# Side-chain swaps in a minibinder against a DinB family protein

The target was a DinB family protein from Candidatus Thorarchaeota: MIGLVPSWFREKLIQAHENQRAHLHYVLKDLTNDELIKEVTNEEYSRSIAGLVMHIGTAETYWFHKANNSIGPPVIADTFDEVLSRINENTEKITKILKKCPEEQLRLIPPKDGGPSIAWAALRTSQHGIYHTGQIAKIRRMIGTSELPPDPENLWGKAVDSTLDVIRILIDER

The starting design was a 66-residue minibinder: GITDDELSEIFSMLYQILDELKDVDLMKEFLDILEAAGDDSPAFQEMKAYLRERIDELEAEDDEDQ

Here is the predicted structure of the unmutated complex.
């Protein structure tokens, strides 16, 4: 069948999400509540770190719902511990969906009804999470109270490389 | 297969990530992938052009800041 993806494509989608999460958790480490809720304004953004994390999770709920695989309501919570709990729940549900979905649901070709595929939702939300995690790191450096330590494992690069692996597969499938 | 519009969205988000962090080495890796594909569609041609121009700009800025 034209358009079938290799069995390892599913593993690459999962790896991209997990690497995105590893980078996110690294960037959030040891932040205080005051830092998380502080609104930072520059020419491009007026947001808090907590708001960006909620946005990452909410985009995941949005795209997986659009892909007919709802994982819950928008990520909005009163405490950051709750936000992180919802983020962890999203990972568990996304990983489960990717592990169990039928092979034909892993194509980027949308169904005839115009909704995104599961593979699209997974790649899009991984890229989206990587992008906003970079913004979180930038805001953390602008606040300057809790220094972001050196990244010994190049977690940012690993997250980006994981999405490149997925993109290579998609190009080869054309 | 994936449509040009879907590819453009995926490529654009990756470009934004790389440009936010100004990672020239990964931009070059992305460019190499697009060139190796040999695809003349607008999504590929436009992204290759953006990458070539941006890589040149970033490398020129590094030289001037020396």
């Amino acid at each position: 069948m034209i358009g079938l993806v290799p069995s390892w494509f599913r593993e690459k989608l999962i790896q991209a999400h997990e690497n995105q999460r590893a980078h996110l958790h690294y960037v959030l480490k040891d932040l205080t509540n005051d830092e998380l809720i502080k609104e930072v304004t520059n020419e491009e953004y007026s947001r808090s770190i907590a708001g960006l994390v909620m946005h990452i999770g909410t985009a995941e709920t949005y795209w997986f719902h659009k892909a007919n695989n709802s994982i819950g309501p928008p990520v909005i919570a009163d405490t950051f511990d709750e936000v992180l709990s919802r983020i962890n729940e999203n990972t568990e549900k996304i990983t489960k969906i990717l592990k169990k979905c039928p092979e034909e649901q892993l194509r980027l070709i949308p169904p005839k009804d115009g909704g995104p595929s599961i593979a699209w939702a997974a790649l899009r939300t991984s890229q989206h999470g990587i992008y906003h995690t970079g913004q979180i790191a930038k805001i953390r450096r602008m606040i300057g109270t809790s220094e972001l330590p050196p990244d010994p494992e190049n977690l940012w690069g690993k997250a980006v490389d994981s999405t490149l692996d997925v993109i290579r597969i998609l190009i080869d499938e054309r | 297969g994936i449509t040009d519009d879907e590819l453009s969205e995926i490529f654009s988000m990756l470009y934004q990530i790389l440009d936010e962090l100004k990672d020239v080495d990964l931009m070059k890796e992305f460019l190499d992938i697009l060139e190796a594909a040999g695809d003349d569609s607008p999504a590929f041609q436009e992204m290759k052009a953006y990458l070539r121009e941006r890589i040149d700009e970033l490398e020129a800025e590094d030289d001037e800041d020396q």

All structures and outcomes here were computed predictions, untested by experiment.

The site was mostly helical. The binder's first helix lay along target residues W120, Q127, Y131 and W156, and its second covered V160 and L164. The target's charged residues there included K138, D161, R168 and R174. Each step altered the reference, the best design up to that point, and was judged against it.

## M to I at position 13

Binder M13 rested against target Q127 and Y131. The swap to isoleucine had no appreciable effect on predicted binding. I13 kept Q127 and exchanged Y131 for target R124, apparently an even trade.

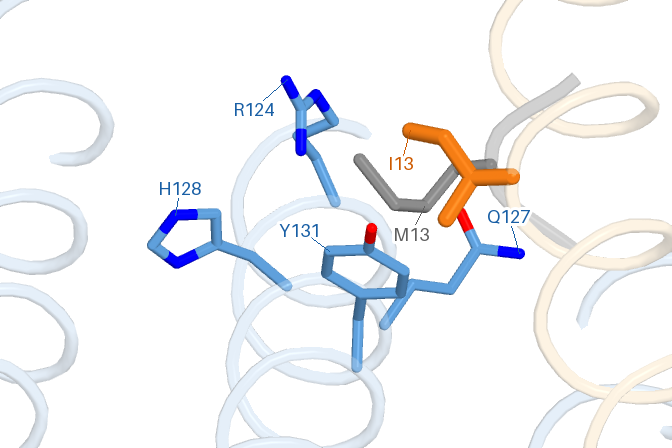
M to I at position 13, with the old side chain gray, the new one orange, and target R124, Q127, H128 and Y131 blue. Each close-up shows one of several predicted models, with close polar atoms joined by dashes; the text goes by what most predictions agree on, which may be fewer bonds.

## I to K at position 17

Binder I17 sat among target Q127, I130, Y131 and W156. As a result of the swap to lysine, predicted affinity decreased. No reliable pose emerged, but these largely nonpolar surroundings probably suited a charge poorly.

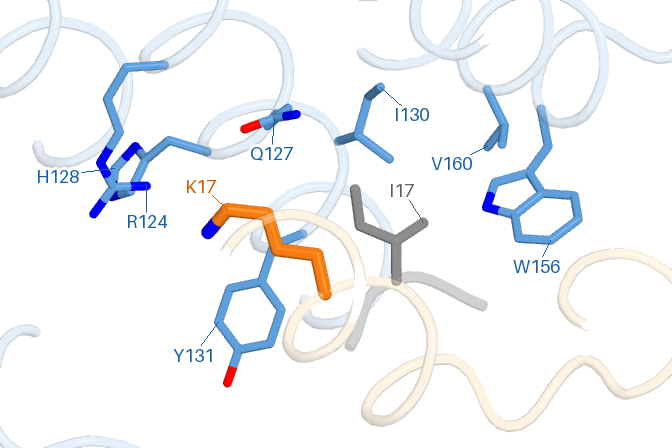
I to K at position 17, among target Q127, I130, Y131 and W156.

## M to R at position 13

Arginine replaced the methionine beside target Q127 and Y131. When binding was modelled, the result was a loss relative to the reference. The pose was uncertain; since isoleucine had been tolerated, the added charge or length was a plausible cause.

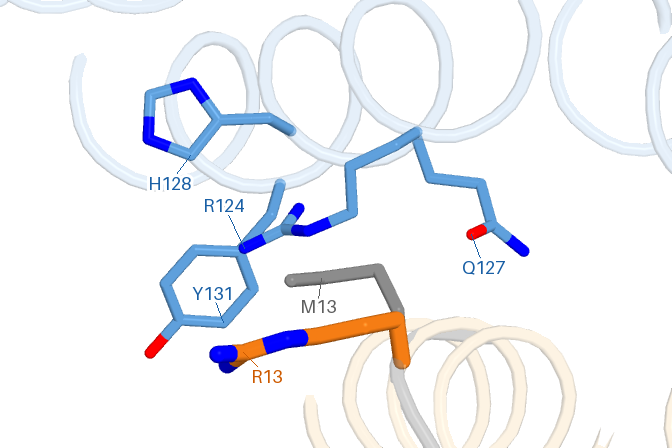
M to R at position 13, near target R124, Q127, H128 and Y131.

## L to F at position 7

Binder L7 leaned on target R174. The swap to phenylalanine was predicted to be about neutral. The ring also reached target L170 and I171, but binder D23 and L26 lost touch with target W156, perhaps offsetting any benefit.

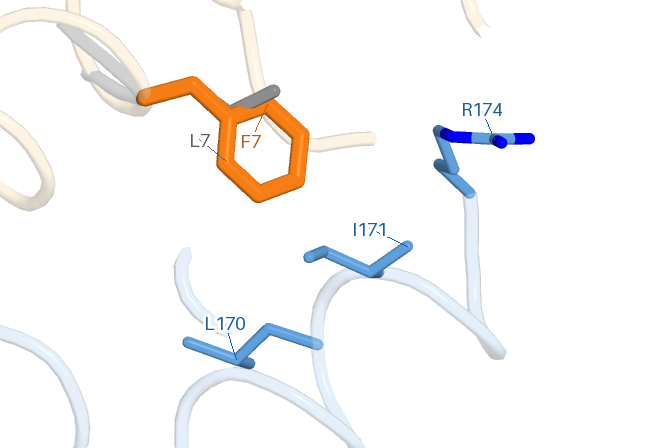
L to F at position 7, beside target L170, I171 and R174.

## D to M at position 4 and F to D at position 30

Binder D4 formed a salt bridge with target R174, and binder F30 touched target L164. With both swaps, expected affinity fell. The model gave no dependable pose. Losing the bridge or putting a carboxylate beside leucine could each have been responsible.

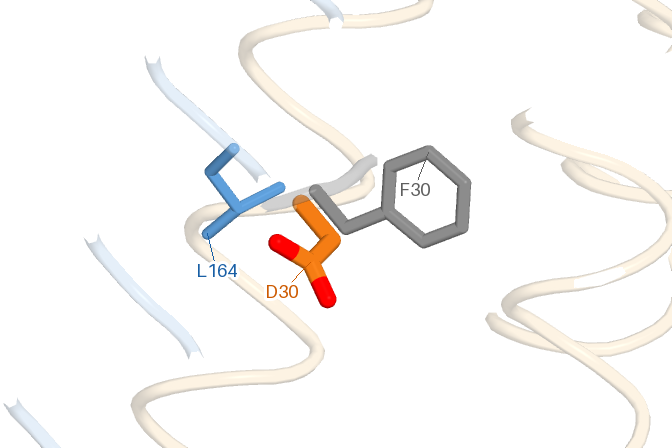
F to D at position 30, overlaid on the earlier pose beside target L164.

## I to D at position 10

Binder I10 nestled against target W120, L123 and I167, with a backbone hydrogen bond to Q127. Modelling the aspartate variant gave a large loss in binding relative to the reference. The binder could not be placed confidently, probably because burying a carboxylate among nonpolar groups strips away its water without compensation.

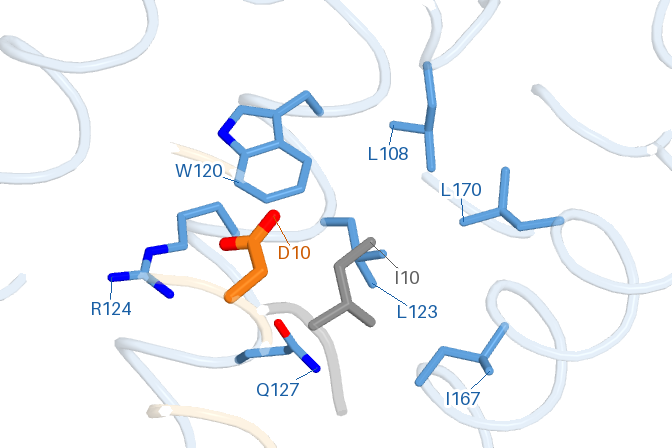
I to D at position 10, overlaid on the earlier pose among target W120, L123, Q127 and I167.

## Q to I at position 16

Binder Q16 lay against target Y131. Isoleucine had essentially no effect on computed binding. It touched the same ring, suggesting that this contact did not require an amide.

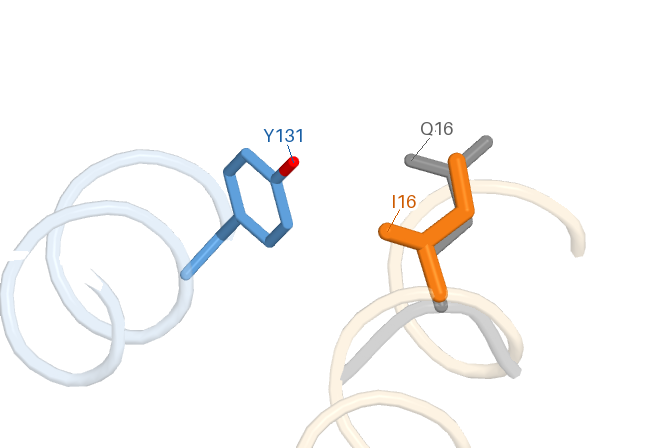
Q to I at position 16, beside target Y131.

## I to F at position 17

Phenylalanine replaced the isoleucine surrounded by target Q127, I130, Y131 and W156. As a result, predicted affinity dropped. No trustworthy pose was found. Taken with the lysine result, this suggested that the pocket selected for shape as well as nonpolar character.

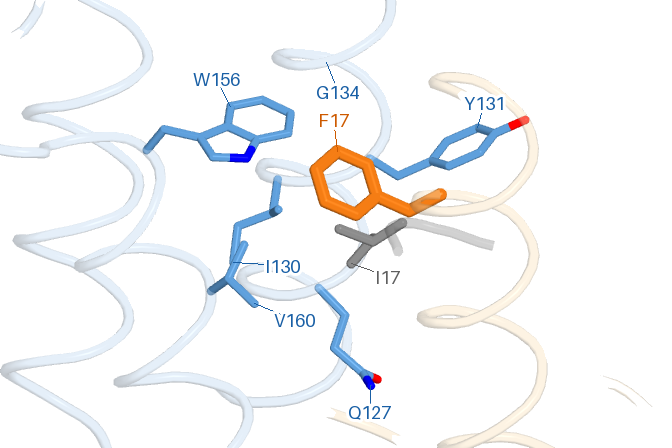
I to F at position 17, among target Q127, I130, Y131 and W156.

## M to W at position 13 and S to Q at position 41

Binder M13 contacted target Q127 and Y131, while S41, in a binder loop, only grazed target R174. In modelled binding, the double variant fell short of the reference. Its pose was unresolved. Tryptophan may have been too bulky, but neither swap was tested alone.

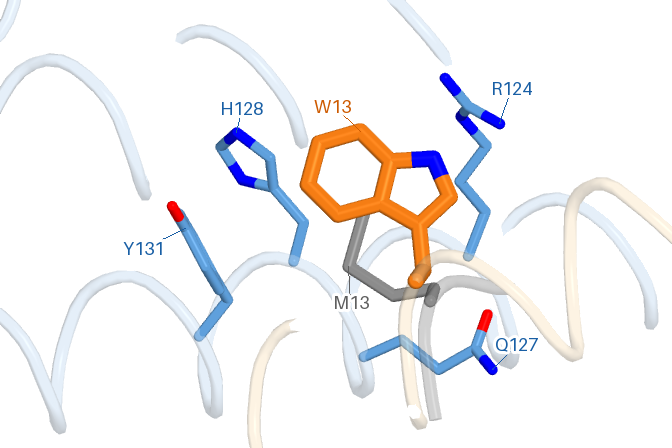
M to W at position 13, near target R124, Q127, H128 and Y131.

## E to Q at position 6

Binder E6 lay against target P110 and W120. The swap to glutamine was predicted to be strongly favorable, and this variant replaced the starting design as the reference. Q6 stayed against W120 and added a backbone hydrogen bond to it. A neutral amide probably cost less than a carboxylate to shield from water beside that ring.

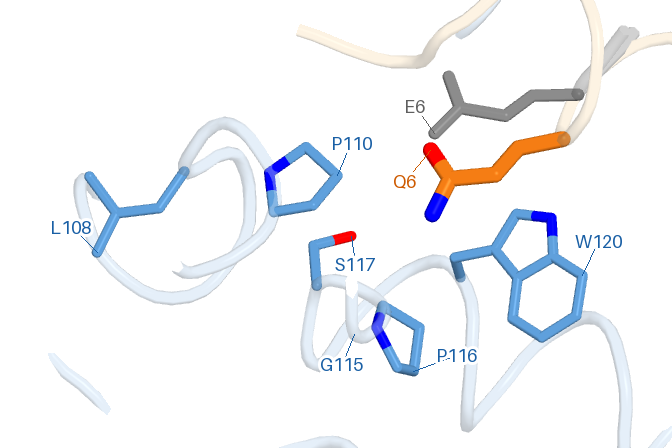
E to Q at position 6, near target P110, P116, S117 and W120.

## E to K at position 29

E29, on the binder's second helix, formed a salt bridge with target R168 but sat near the like-charged D161. With lysine there, predicted affinity increased, and the swap was carried forward. K29 paired with target D161 and D165 and lay against L164. The reversal probably turned repulsion into attraction, outweighing the lost bridge.

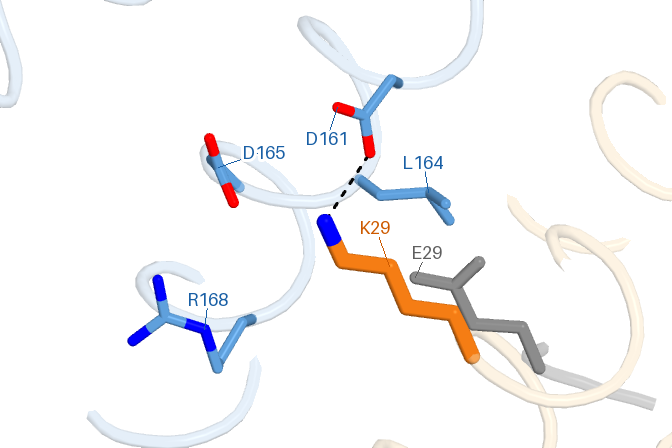
E to K at position 29, facing target D161, L164, D165 and R168.

## Q to Y at position 16

Binder Q16 now only brushed target Y131. Binding computed for the tyrosine variant showed rough parity with the reference, so glutamine stayed. Y16 made fuller contact with Y131, but, as with isoleucine, side-chain identity seemed to matter little here.

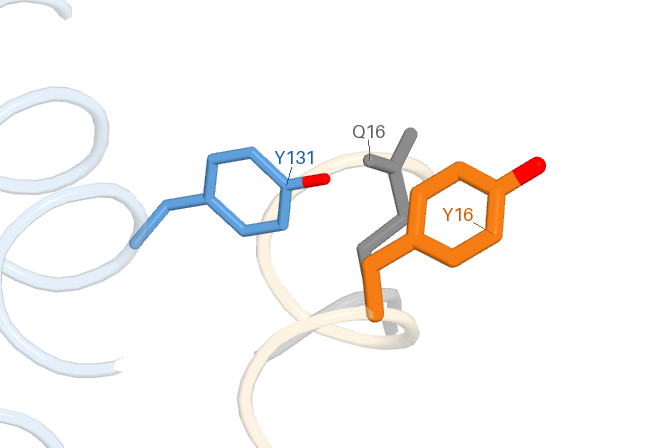
Q to Y at position 16, beside target Y131.

## L to F at position 18

Binder L18 scarcely reached target V160. The swap to phenylalanine was favorable in the prediction and entered the reference. F18 settled against V160, plausibly filling a gap. Elsewhere, binder F30 gained contact with target I167, while binder F11 and I17 lost target I171 and Q127, respectively.

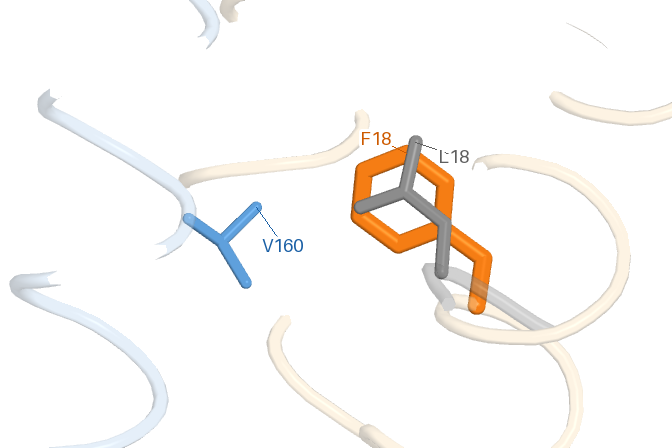
L to F at position 18, beside target V160.

## G to M at position 1 and Y to L at position 15

Binder G1 skimmed target I109 and E173, and binder Y15 had no consistent target contact. After both swaps, expected affinity held, and neither was kept. M1 touched target E173 and formed a hydrogen bond between its backbone and that of target R107, while L15 remained unengaged. The added contacts did not explain the flat result.

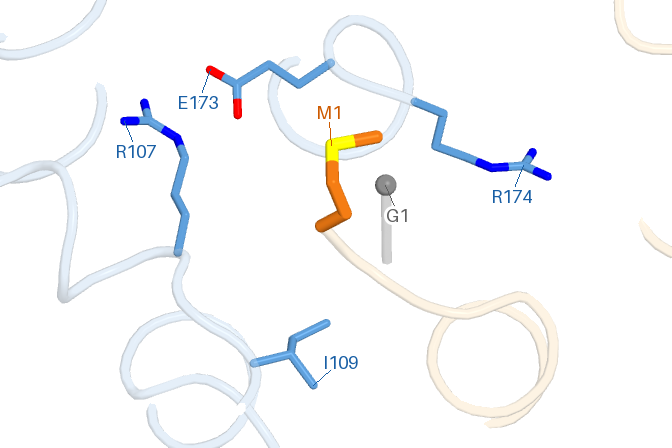
G to M at position 1, with the old binder overlaid on the new pose near target R107, I109, E173 and R174.

## L to P at position 21

L21, in the loop after the binder's first helix, covered target W156 and V160. For the proline variant, modelled binding fell far below the reference. No convincing pose remained. Proline lacks leucine's reach and restricts the backbone, so it may have both removed packing and distorted the turn.

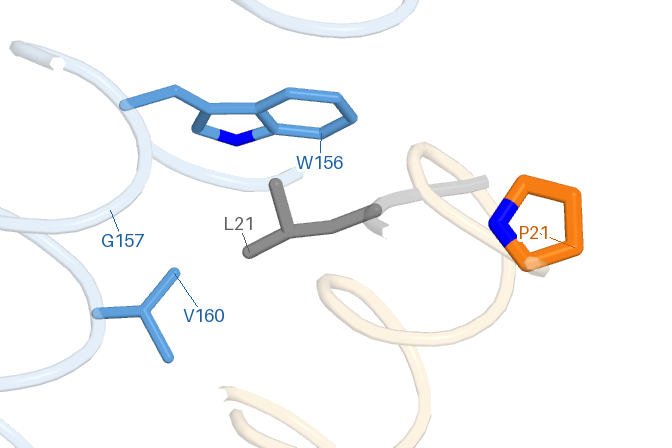
L to P at position 21, overlaid on the earlier pose near target W156, G157 and V160.

## F to W at position 18

Binder F18 rested on target V160. The swap to tryptophan was predicted to be strongly unfavorable. The complex could not be modelled reliably, but a space that suited phenylalanine better than leucine may have been too small for a double ring.

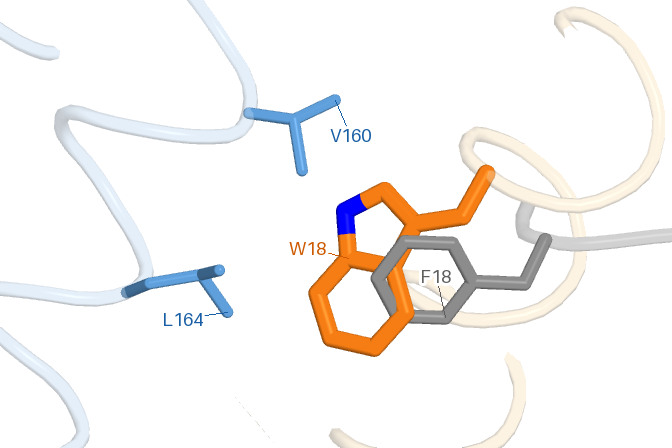
F to W at position 18, overlaid on the earlier pose near target V160 and L164.

## D to T at position 23

The binder's loop residue D23 made glancing contact with target N154. With threonine there, computed affinity held, and the reference stood. T23 had no persistent target partner, consistent with a peripheral position.

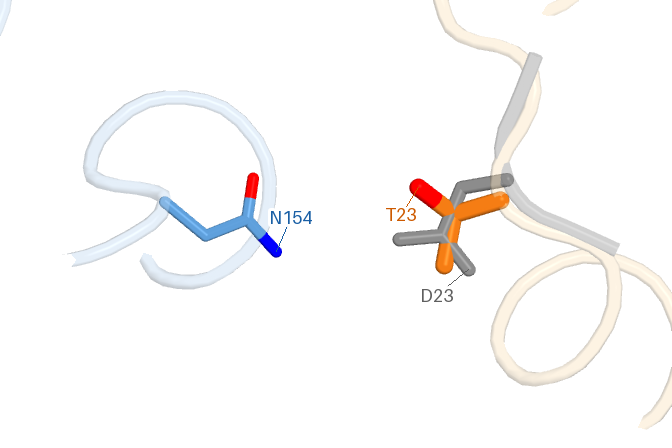
D to T at position 23, near target N154.

## L to Q at position 14 and D to E at position 63

Binder L14 touched target L164, whereas D63, on the binder's third helix, made no lasting target contact. When binding was modelled, the result was a gain over the reference, and both swaps were kept. Q14 retained L164 and hydrogen-bonded to target Q127, while E63 stayed unengaged. The binder's N-terminal end also gained contacts with target R107 and W120. The bond to Q127 offered a plausible explanation, but the two swaps were never separated.

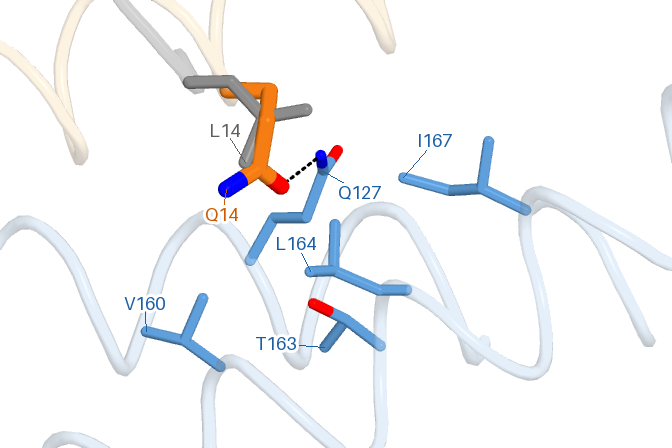
L to Q at position 14, among target Q127, V160, T163, L164 and I167.

## The resulting design and the target's preferences

The best design carried Q6, Q14, F18, K29 and E63, and was predicted to bind far better than the start: GITDDQLSEIFSMQYQIFDELKDVDLMKKFLDILEAAGDDSPAFQEMKAYLRERIDELEAEDEEDQ

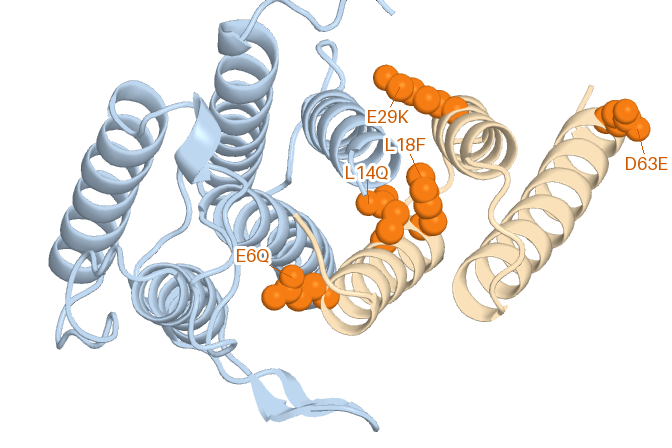
The final complex, with the target pale blue, the binder pale orange, and side chains that differ from the start as orange spheres.

The predictions favored a nonpolar core of well-fitted binder side chains: I10 against target W120, L123 and I167; I17 against target I130 and Y131; F18 on target V160; and L21 over target W156 and V160. Around that core, they favored neutral glutamine at position 6 beside target W120, and lysine at 29 facing target D161 and D165. Glutamine at 14, within reach of target Q127, was supported only together with glutamate at 63. Position 13 accepted methionine or isoleucine, and positions 7, 16 and 23 tolerated the swaps tried.

The predictions most strongly disfavored aspartate at 10, tryptophan at 18 and proline at 21. They also went against arginine at 13 and lysine or phenylalanine at 17. Overall, they favored keeping charge and excess bulk out of the nonpolar core, and matching the target's charges at its edge.